# Binding the strand edge of a Myxococcus DUF721 protein

A leucine on an exposed strand marks this site on the DUF721 domain-containing protein from Myxococcus. Its backbone pairs with a strand of the starting design, a 90-residue minibinder, while its side chain meets one of that binder's helices. All structures and binding effects here are computed predictions, not experimental findings.

Target sequence: MWASVVGAHIARHATPRALEGGTLLVSVTSPEWARTLEPEAASLCVRLNERLGADTVKALAFRWEGR

Starting binder: GSYKYKKGYFYYVIVLAPKDGKAYLYPAKSKEEFERKKEEAKKEFKEKGIEFEIINVKDDNGEYTDEEMERAFNFFVKMLEEEGYEIIEV

Computed backbone of the complex, before any changes:
Amino acid sequence: MWASVVGAHIARHATPRALEGGTLLVSVTSPEWARTLEPEAASLCVRLNERLGADTVKALAFRWEGR
Amino acid sequence: GSYKYKKGYFYYVIVLAPKDGKAYLYPAKSKEEFERKKEEAKKEFKEKGIEFEIINVKDDNGEYTDEEMERAFNFFVKMLEEEGYEIIEV
């Protein structure tokens, strides 16, 4: 499901780790991935909701826990 | 069906134990129960020396219907099953 929305390449570097108040928190493997994916957050929400139904995911936030 | 989603439960702590290949579900009906269950689970896994991660699936603000909460819950359960995890309801 997640990989089918973002693609296998992205799925290796970005993994959902929480859903809180409609915000999907996605952990990434590097700060560069956070910067790359943040502009795509709105379109990813739309694509996720097409699969999940309704407006289940209201926002994506990307989190890198390195350093 | 029997998706392990519990109607009226808007808080889930999922304790992910990757070395064991298991994901443990802790449903809660209130924020207080959720926080208590989360801390108890963390203590238990830490005392047993089991590596774990915490995944929160919750709606603090009452933004979700039961249907929306079920969809959010099922998204995480299905994703974890596709990753090879055994889902265990606690």
């Amino acid at each position: 499901m997640w990989a089918s929305v973002v693609g296998a390449h992205i799925a290796r570097h970005a993994t959902p780790r929480a859903l809180e108040g409609g915000t999907l928190l996605v952990s990434v493997t590097s700060p560069e991935w956070a910067r790359t994916l943040e502009p795509e957050a709105a379109s990813l929400c739309v694509r996720l909701n097409e699969r999940l139904g309704a407006d289940t995911v209201k926002a994506l936030a990307f989190r890198w826990e390195g350093r | 069906g029997s998706y392990k989603y519990k109607k009226g439960y808007f808080y889930y702590v999922i304790v992910l134990a990757p070395k064991d290949g298991k994901a443990y579900l802790y449903p809660a009906k209130s924020k207080e129960e959720f926080e208590r269950k989360k801390e108890e689970a963390k203590k238990e896994f830490k005392e047993k020396g089991i590596e774990f991660e915490i995944i929160n699936v919750k709606d603090d603000n009452g933004e979700y219907t039961d249907e929306e909460m079920e969809r959010a819950f099922n998204f995480f359960v299905k994703m974890l099953e596709e990753e090879g995890y055994e889902i265990i309801e606690v």

The binder's third strand runs along target Arg17 to Gly21, passing that leucine, Leu19. A loop then places binder Tyr64 against target Gly22 and Thr56, and the binder's second helix lays Phe75 and Phe76 over target Pro16 and Leu24. Each variant is built on the incumbent, the best design up to that point.

## The second helix

With Leu16→Ile and Glu82→Arg, predicted binding is worse than that of the starting design. Binder Glu82 hydrogen-bonds to the backbone of target Met1, whereas arginine only grazes that residue, and position 16 loses a faint contact with target Arg17. The lost hydrogen bond may outweigh new packing between binder Tyr64 and target Leu19, but neither substitution is tested alone. Both are dropped.

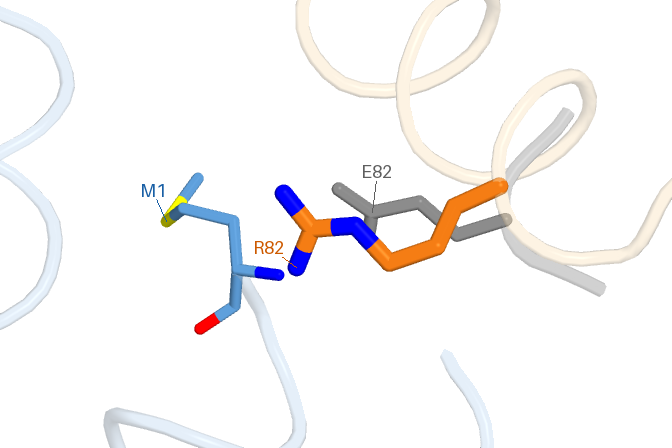
Glu82→Arg beside target Met1, with the old side chain gray, the new one orange and the target blue. Throughout, dashed lines are the polar contacts of just the one model drawn; a bond that most other predictions lack is treated as absent in the text.

For the Phe76→Ile and Glu82→Trp variant, predicted binding deteriorates sharply. Binder Phe76 covers target Pro16, Ala18, Leu19 and Leu24, a patch that a smaller, branched isoleucine may fill poorly, and the Glu82 hydrogen bond is again at risk. The variant cannot be placed reliably on the target, so its new contacts are unknown. The starting design stays.

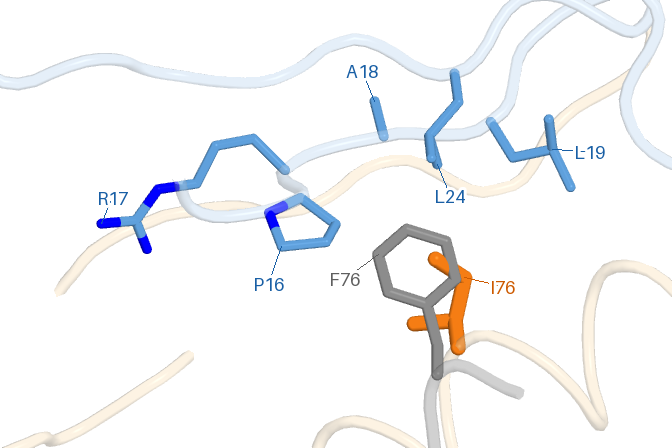
Phe76→Ile with target Pro16, Arg17, Ala18, Leu19 and Leu24.

The Arg71→Ile and Phe76→Trp variant looks like a far worse binder than the incumbent in the predictions. It replaces the binder arginine that rests on target Gly53 and enlarges the ring at 76, and no dependable complex emerges. Tryptophan may be too bulky for the patch, although the loss of arginine could also be responsible. Neither substitution is kept.

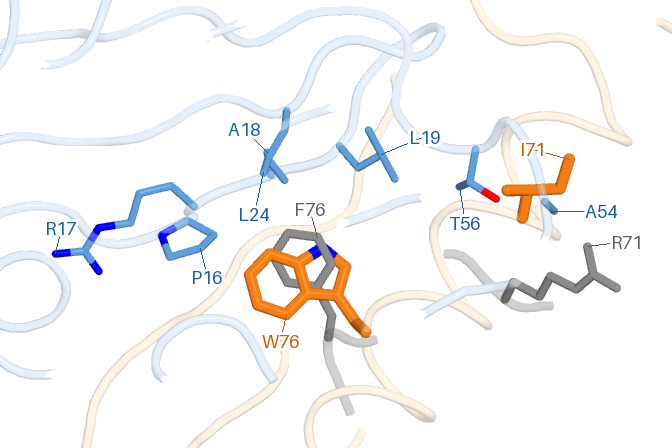
Phe76→Trp and Arg71→Ile with target Pro16 to Leu19, Leu24, Ala54 and Thr56.

## The connecting loop and its flanks

When Val57→Leu and Glu63→Lys enter the incumbent, modelled binding improves. Binder Val57 scarcely reaches target Leu19, while the longer leucine packs against it, plausibly burying more nonpolar surface. Binder Lys63 turns a marginal contact with target Lys58 into packing, despite their like charges. Binder Tyr64 also gains contacts with target Leu19 and Lys58, and binder Leu16 settles against target Arg17. Credit belongs to the pair, and this variant becomes the incumbent.

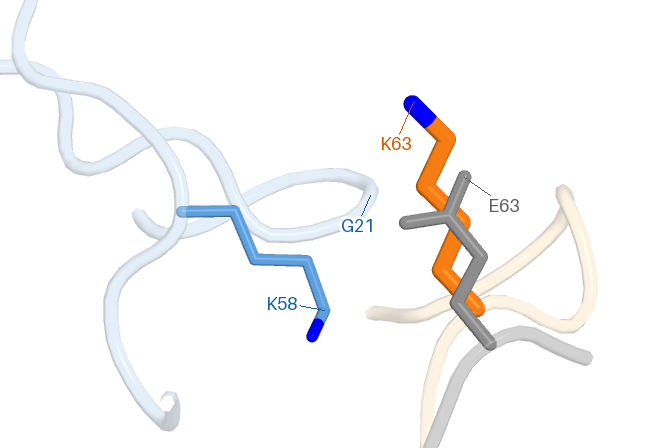
Glu63→Lys near target Gly21 and Lys58.

With Glu68→Asp and Lys78→Gln, the binder is predicted to grip the target better. The local contacts do not explain this: binder Asp68 gives up a salt bridge to target Lys58 and merely brushes target Thr56, while Gln78 just reaches target Met1. Nearby adjustments may help, as binder Asn61 gains a hydrogen bond to the backbone of target Gly21 and binder Arg71 shifts from target Gly53 to Ala54. Both substitutions carry forward.

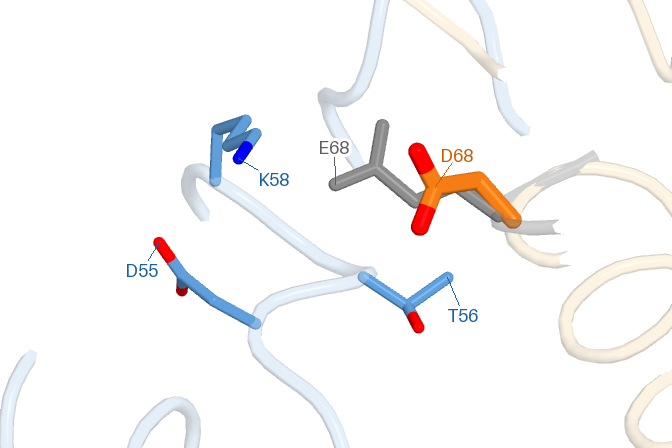
Glu68→Asp near target Asp55, Thr56 and Lys58.

## Around target Arg17 and Leu19

Introduced together, Glu53→Gln and Tyr64→Asn are a large predicted setback for binding. Binder Glu53 forms a salt bridge with target Arg17, and Tyr64 lies against target Leu19, Gly22 and Thr56, hydrogen-bonding to the Thr56 backbone. Glutamine lacks the charge and asparagine the ring, so both interactions probably suffer, though the new binding geometry is uncertain. The incumbent stands.

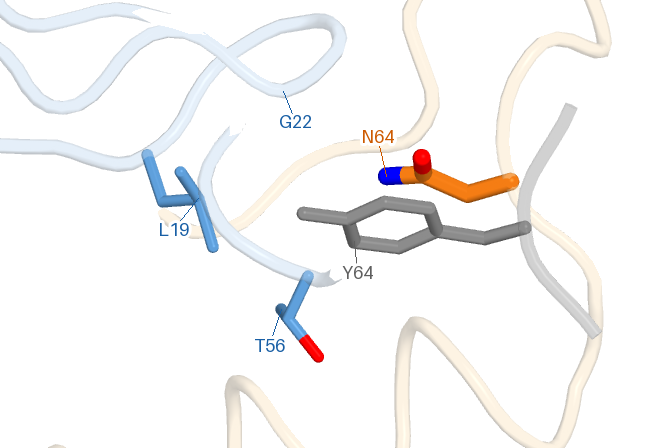
Tyr64→Asn with target Leu19, Gly22 and Thr56.

Computed binding after Phe76→Gln and Glu83→Thr is far worse than that of the incumbent. Glutamine puts a polar amide where binder Phe76 covers a largely hydrophobic surface, and threonine cannot reproduce the incumbent's salt bridge from Glu83 to target Arg17. Either could explain why no convincing complex forms, and both are discarded.

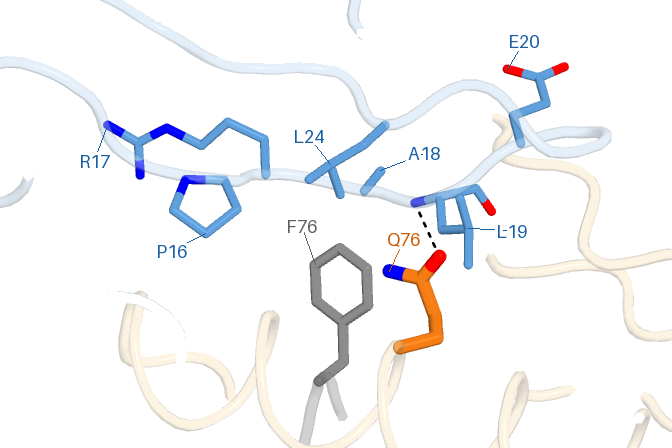
Phe76→Gln with target Pro16 to Glu20 and Leu24.

For the Ile55→Gln and Tyr64→Leu variant, binding is expected to deteriorate greatly. Binder Ile55 rests against target Arg17, a contact that polar glutamine may make less well. Leucine keeps position 64 hydrophobic but has neither tyrosine's flat ring nor its hydroxyl. With no trustworthy placement, these reasons remain inferences, and the incumbent is unchanged.

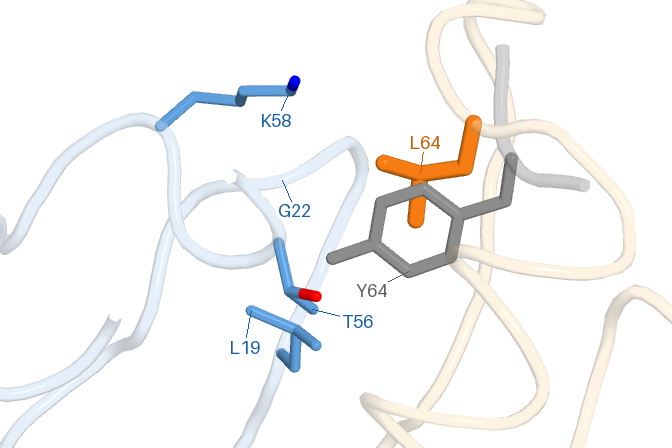
Tyr64→Leu with target Leu19, Gly22, Thr56 and Lys58.

The Glu53→Lys and Leu57→Asn variant is modelled as a much poorer binder than the incumbent. Lysine would put a positive charge beside target Arg17 in place of a salt bridge, and asparagine would replace hydrophobic packing on target Leu19 with a polar group. Its position on the target is unresolved, and it is set aside.

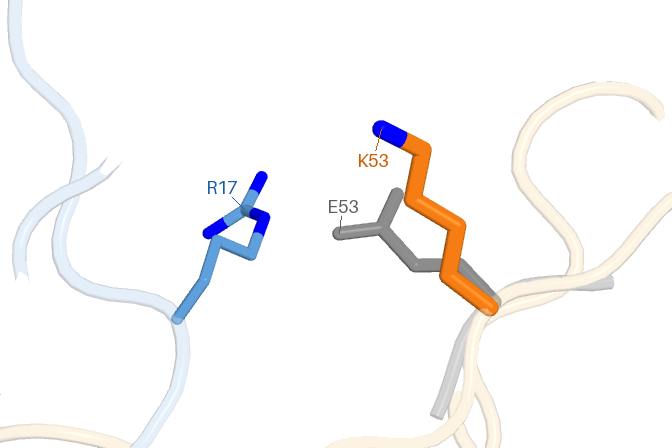
Glu53→Lys beside target Arg17, with the variant laid onto the earlier design's pose.

## The strand pairing and the loop

When Tyr12→Leu, Asn56→Ser, Lys58→Phe and Met79→Gln are introduced, predicted binding declines steeply. Binder positions 56 and 58 keep their backbone hydrogen bonds, Gln79 still lies against target Trp2 and Pro16, and position 12 stays off the interface. However, Ser56 loses asparagine's hydrogen bond to target Glu20, binder Asn61 releases target Gly21, and binder Tyr64 loses its packing on target Leu19 and Gly22. Strand pairing alone appears insufficient, and none of the four is kept.

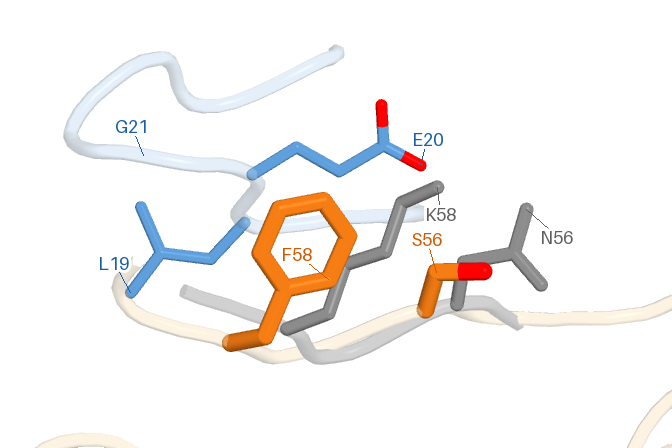
Asn56→Ser and Lys58→Phe along target Leu19, Glu20 and Gly21.

With Tyr64→Trp, Asp68→Ser, Arg71→His and Leu80→Tyr, the binder's computed grip is far weaker. Trp64 still touches target Leu19 but trades Gly22 and Thr56 for packing and a backbone hydrogen bond at target Gly21. His71 meets target Ala54 and Thr56, while positions 68 and 80 lose their faint contacts. Binder Leu16, Asn61 and Phe75 also part from target Arg17, Gly21 and Trp2, respectively, suggesting a widely disturbed fit. The incumbent remains.

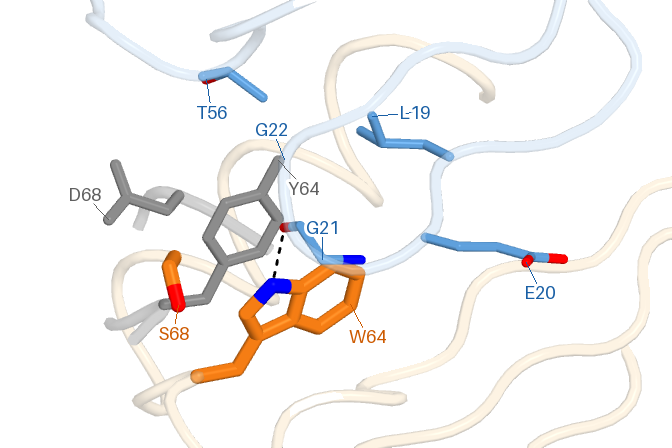
Tyr64→Trp and Asp68→Ser with target Leu19 to Gly22 and Thr56.

Together, Tyr64→Ser and Arg71→Phe are a major setback for predicted binding. Serine is probably too short to bridge target Leu19 and Thr56 as tyrosine does, and phenylalanine replaces a flexible, charged side chain beside target Ala54 with a rigid ring. The complex is too uncertain to reveal new contacts, and the pair is dropped.

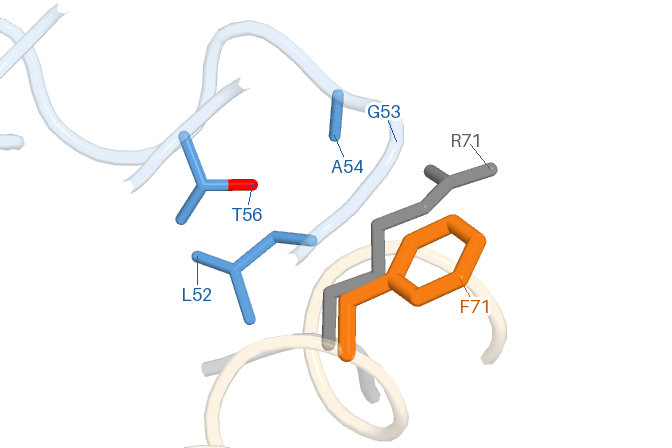
Arg71→Phe near target Leu52, Gly53, Ala54 and Thr56.

## The hydrophobic face of strand and helix

Predicted binding after Ile55→Asp and Phe76→Leu falls far below that of the incumbent. Aspartate might attract target Arg17 but sacrifices isoleucine's nonpolar packing against it, and leucine offers less surface than phenylalanine to the patch around target Pro16 and Leu24. No reliable arrangement is found, and neither substitution survives.

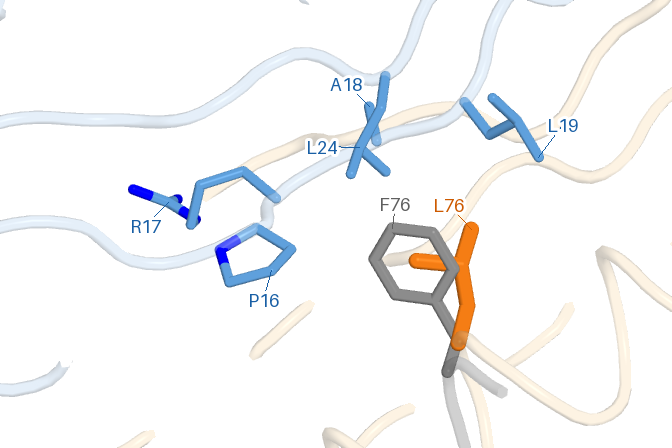
Phe76→Leu with target Pro16 to Leu19 and Leu24.

For the variant with Phe52→His, Lys58→Tyr, Tyr64→Arg and Met79→Ile, modelled binding deteriorates severely. Binder Phe52 has no persistent target contact, but Lys58 lies against target Glu20, Met79 against target Trp2 and Pro16, and Tyr64 across target Leu19, Gly22 and Thr56. Losing Tyr64 is a plausible cause, though four changes and an unsettled complex prevent attribution. The incumbent holds.

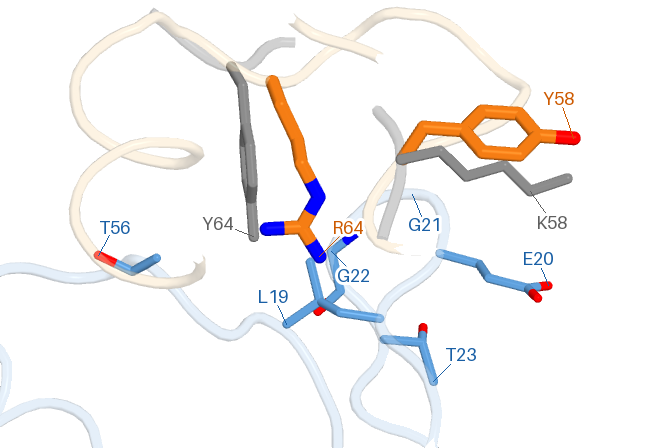
Tyr64→Arg and Lys58→Tyr with target Leu19 to Thr23 and Thr56, the variant laid onto the earlier design's pose.

The variant with Leu16→Trp, Leu57→Ser, Phe75→Val and Met79→Ala looks, by prediction, like a far weaker binder. Binder Phe75 reaches target Met1, Trp2, Pro16, Leu24, Leu48 and Leu52, so shrinking it along with Leu57 and Met79 probably hollows out the interface. Tryptophan at 16 may also crowd target Arg17. The variant has no clear binding mode and is not retained.

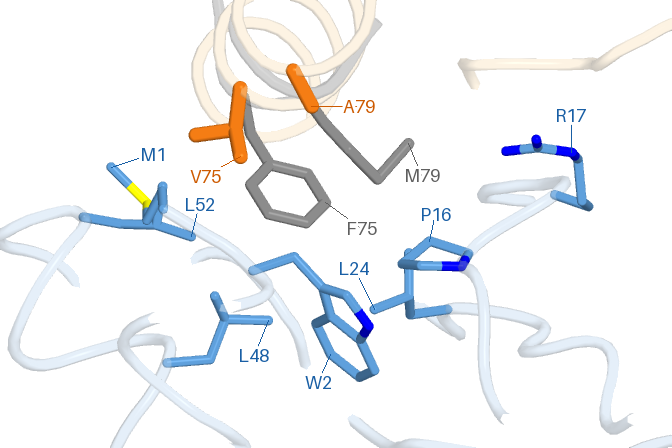
Phe75→Val and Met79→Ala with target residues including Trp2, Pro16, Leu24, Leu48 and Leu52, the variant laid onto the earlier design's pose.

When Tyr12→Phe, Asn56→Phe, Asp68→Leu and Leu80→Ile enter the incumbent, predicted binding improves. Binder Phe56 keeps the backbone pairing with target Leu19 and lies across target Ala18 and Glu20. Asparagine's hydrogen bond to Glu20 disappears, but binder Lys58 now forms a salt bridge there. Leu68 skims target Ala54 to Thr56 and Lys58, while Phe12 and Ile80 make no lasting contact. Binder Arg71 moves to target Gly53 and Thr56, and binder Leu16 and Asn61 lose their holds on target Arg17 and Gly21. The added packing and salt bridge may outweigh those losses, though no substitution is isolated. All four are kept.

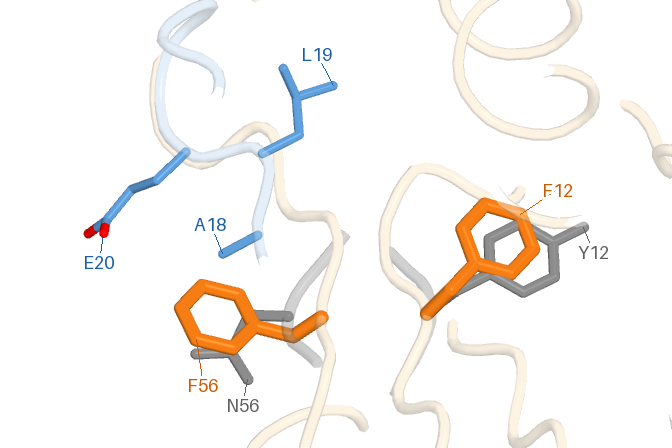
Asn56→Phe and Tyr12→Phe with target Ala18, Leu19 and Glu20.

## The whole interface

The best design carries Tyr12→Phe, Asn56→Phe, Val57→Leu, Glu63→Lys, Glu68→Leu, Lys78→Gln and Leu80→Ile. It is predicted to bind far better than the start, with a confidently modelled interface.

Its sequence: GSYKYKKGYFYFVIVLAPKDGKAYLYPAKSKEEFERKKEEAKKEFKEKGIEFEIIFLKDDNGKYTDELMERAFNFFVQMIEEEGYEIIEV

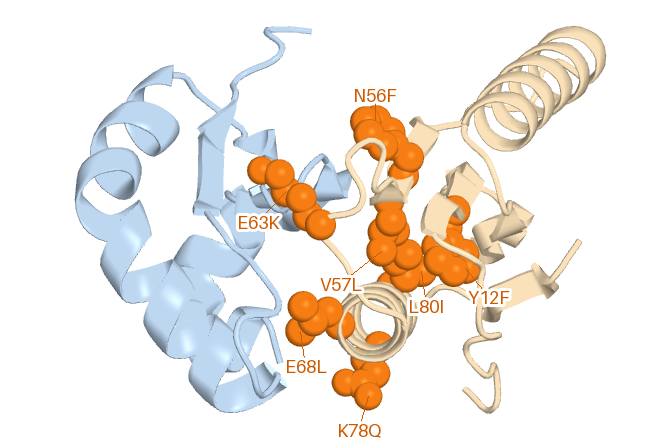
The final complex, with the target pale blue, the binder pale orange and side chains that differ from the start as orange spheres.

The predictions favor a binder strand whose backbone at 56 and 58 pairs with target Leu19 and Gly21. Along it they favor hydrophobic side chains at 55 to 57, with lysine at 58 to meet target Glu20. Glutamates at binder 53 and 83 complement target Arg17.

Three binder aromatics appear to carry much of the packing: Tyr64 between target Leu19 and Thr56, and Phe75 and Phe76 over the patch around target Pro16 and Leu24, supported by binder Met79. Binder Arg71 and Glu82 add hydrogen bonds to the target backbone at the rim, while position 68 does not seem to need its original salt bridge.

The predictions disfavor shrinking the central hydrophobic side chains, making them polar, or removing the acids beside target Arg17. Every variant replacing binder Tyr64 or Phe76 fares far worse, even with tryptophan. Each also carries other substitutions, but the pattern favors keeping both rings and refining the fit around them.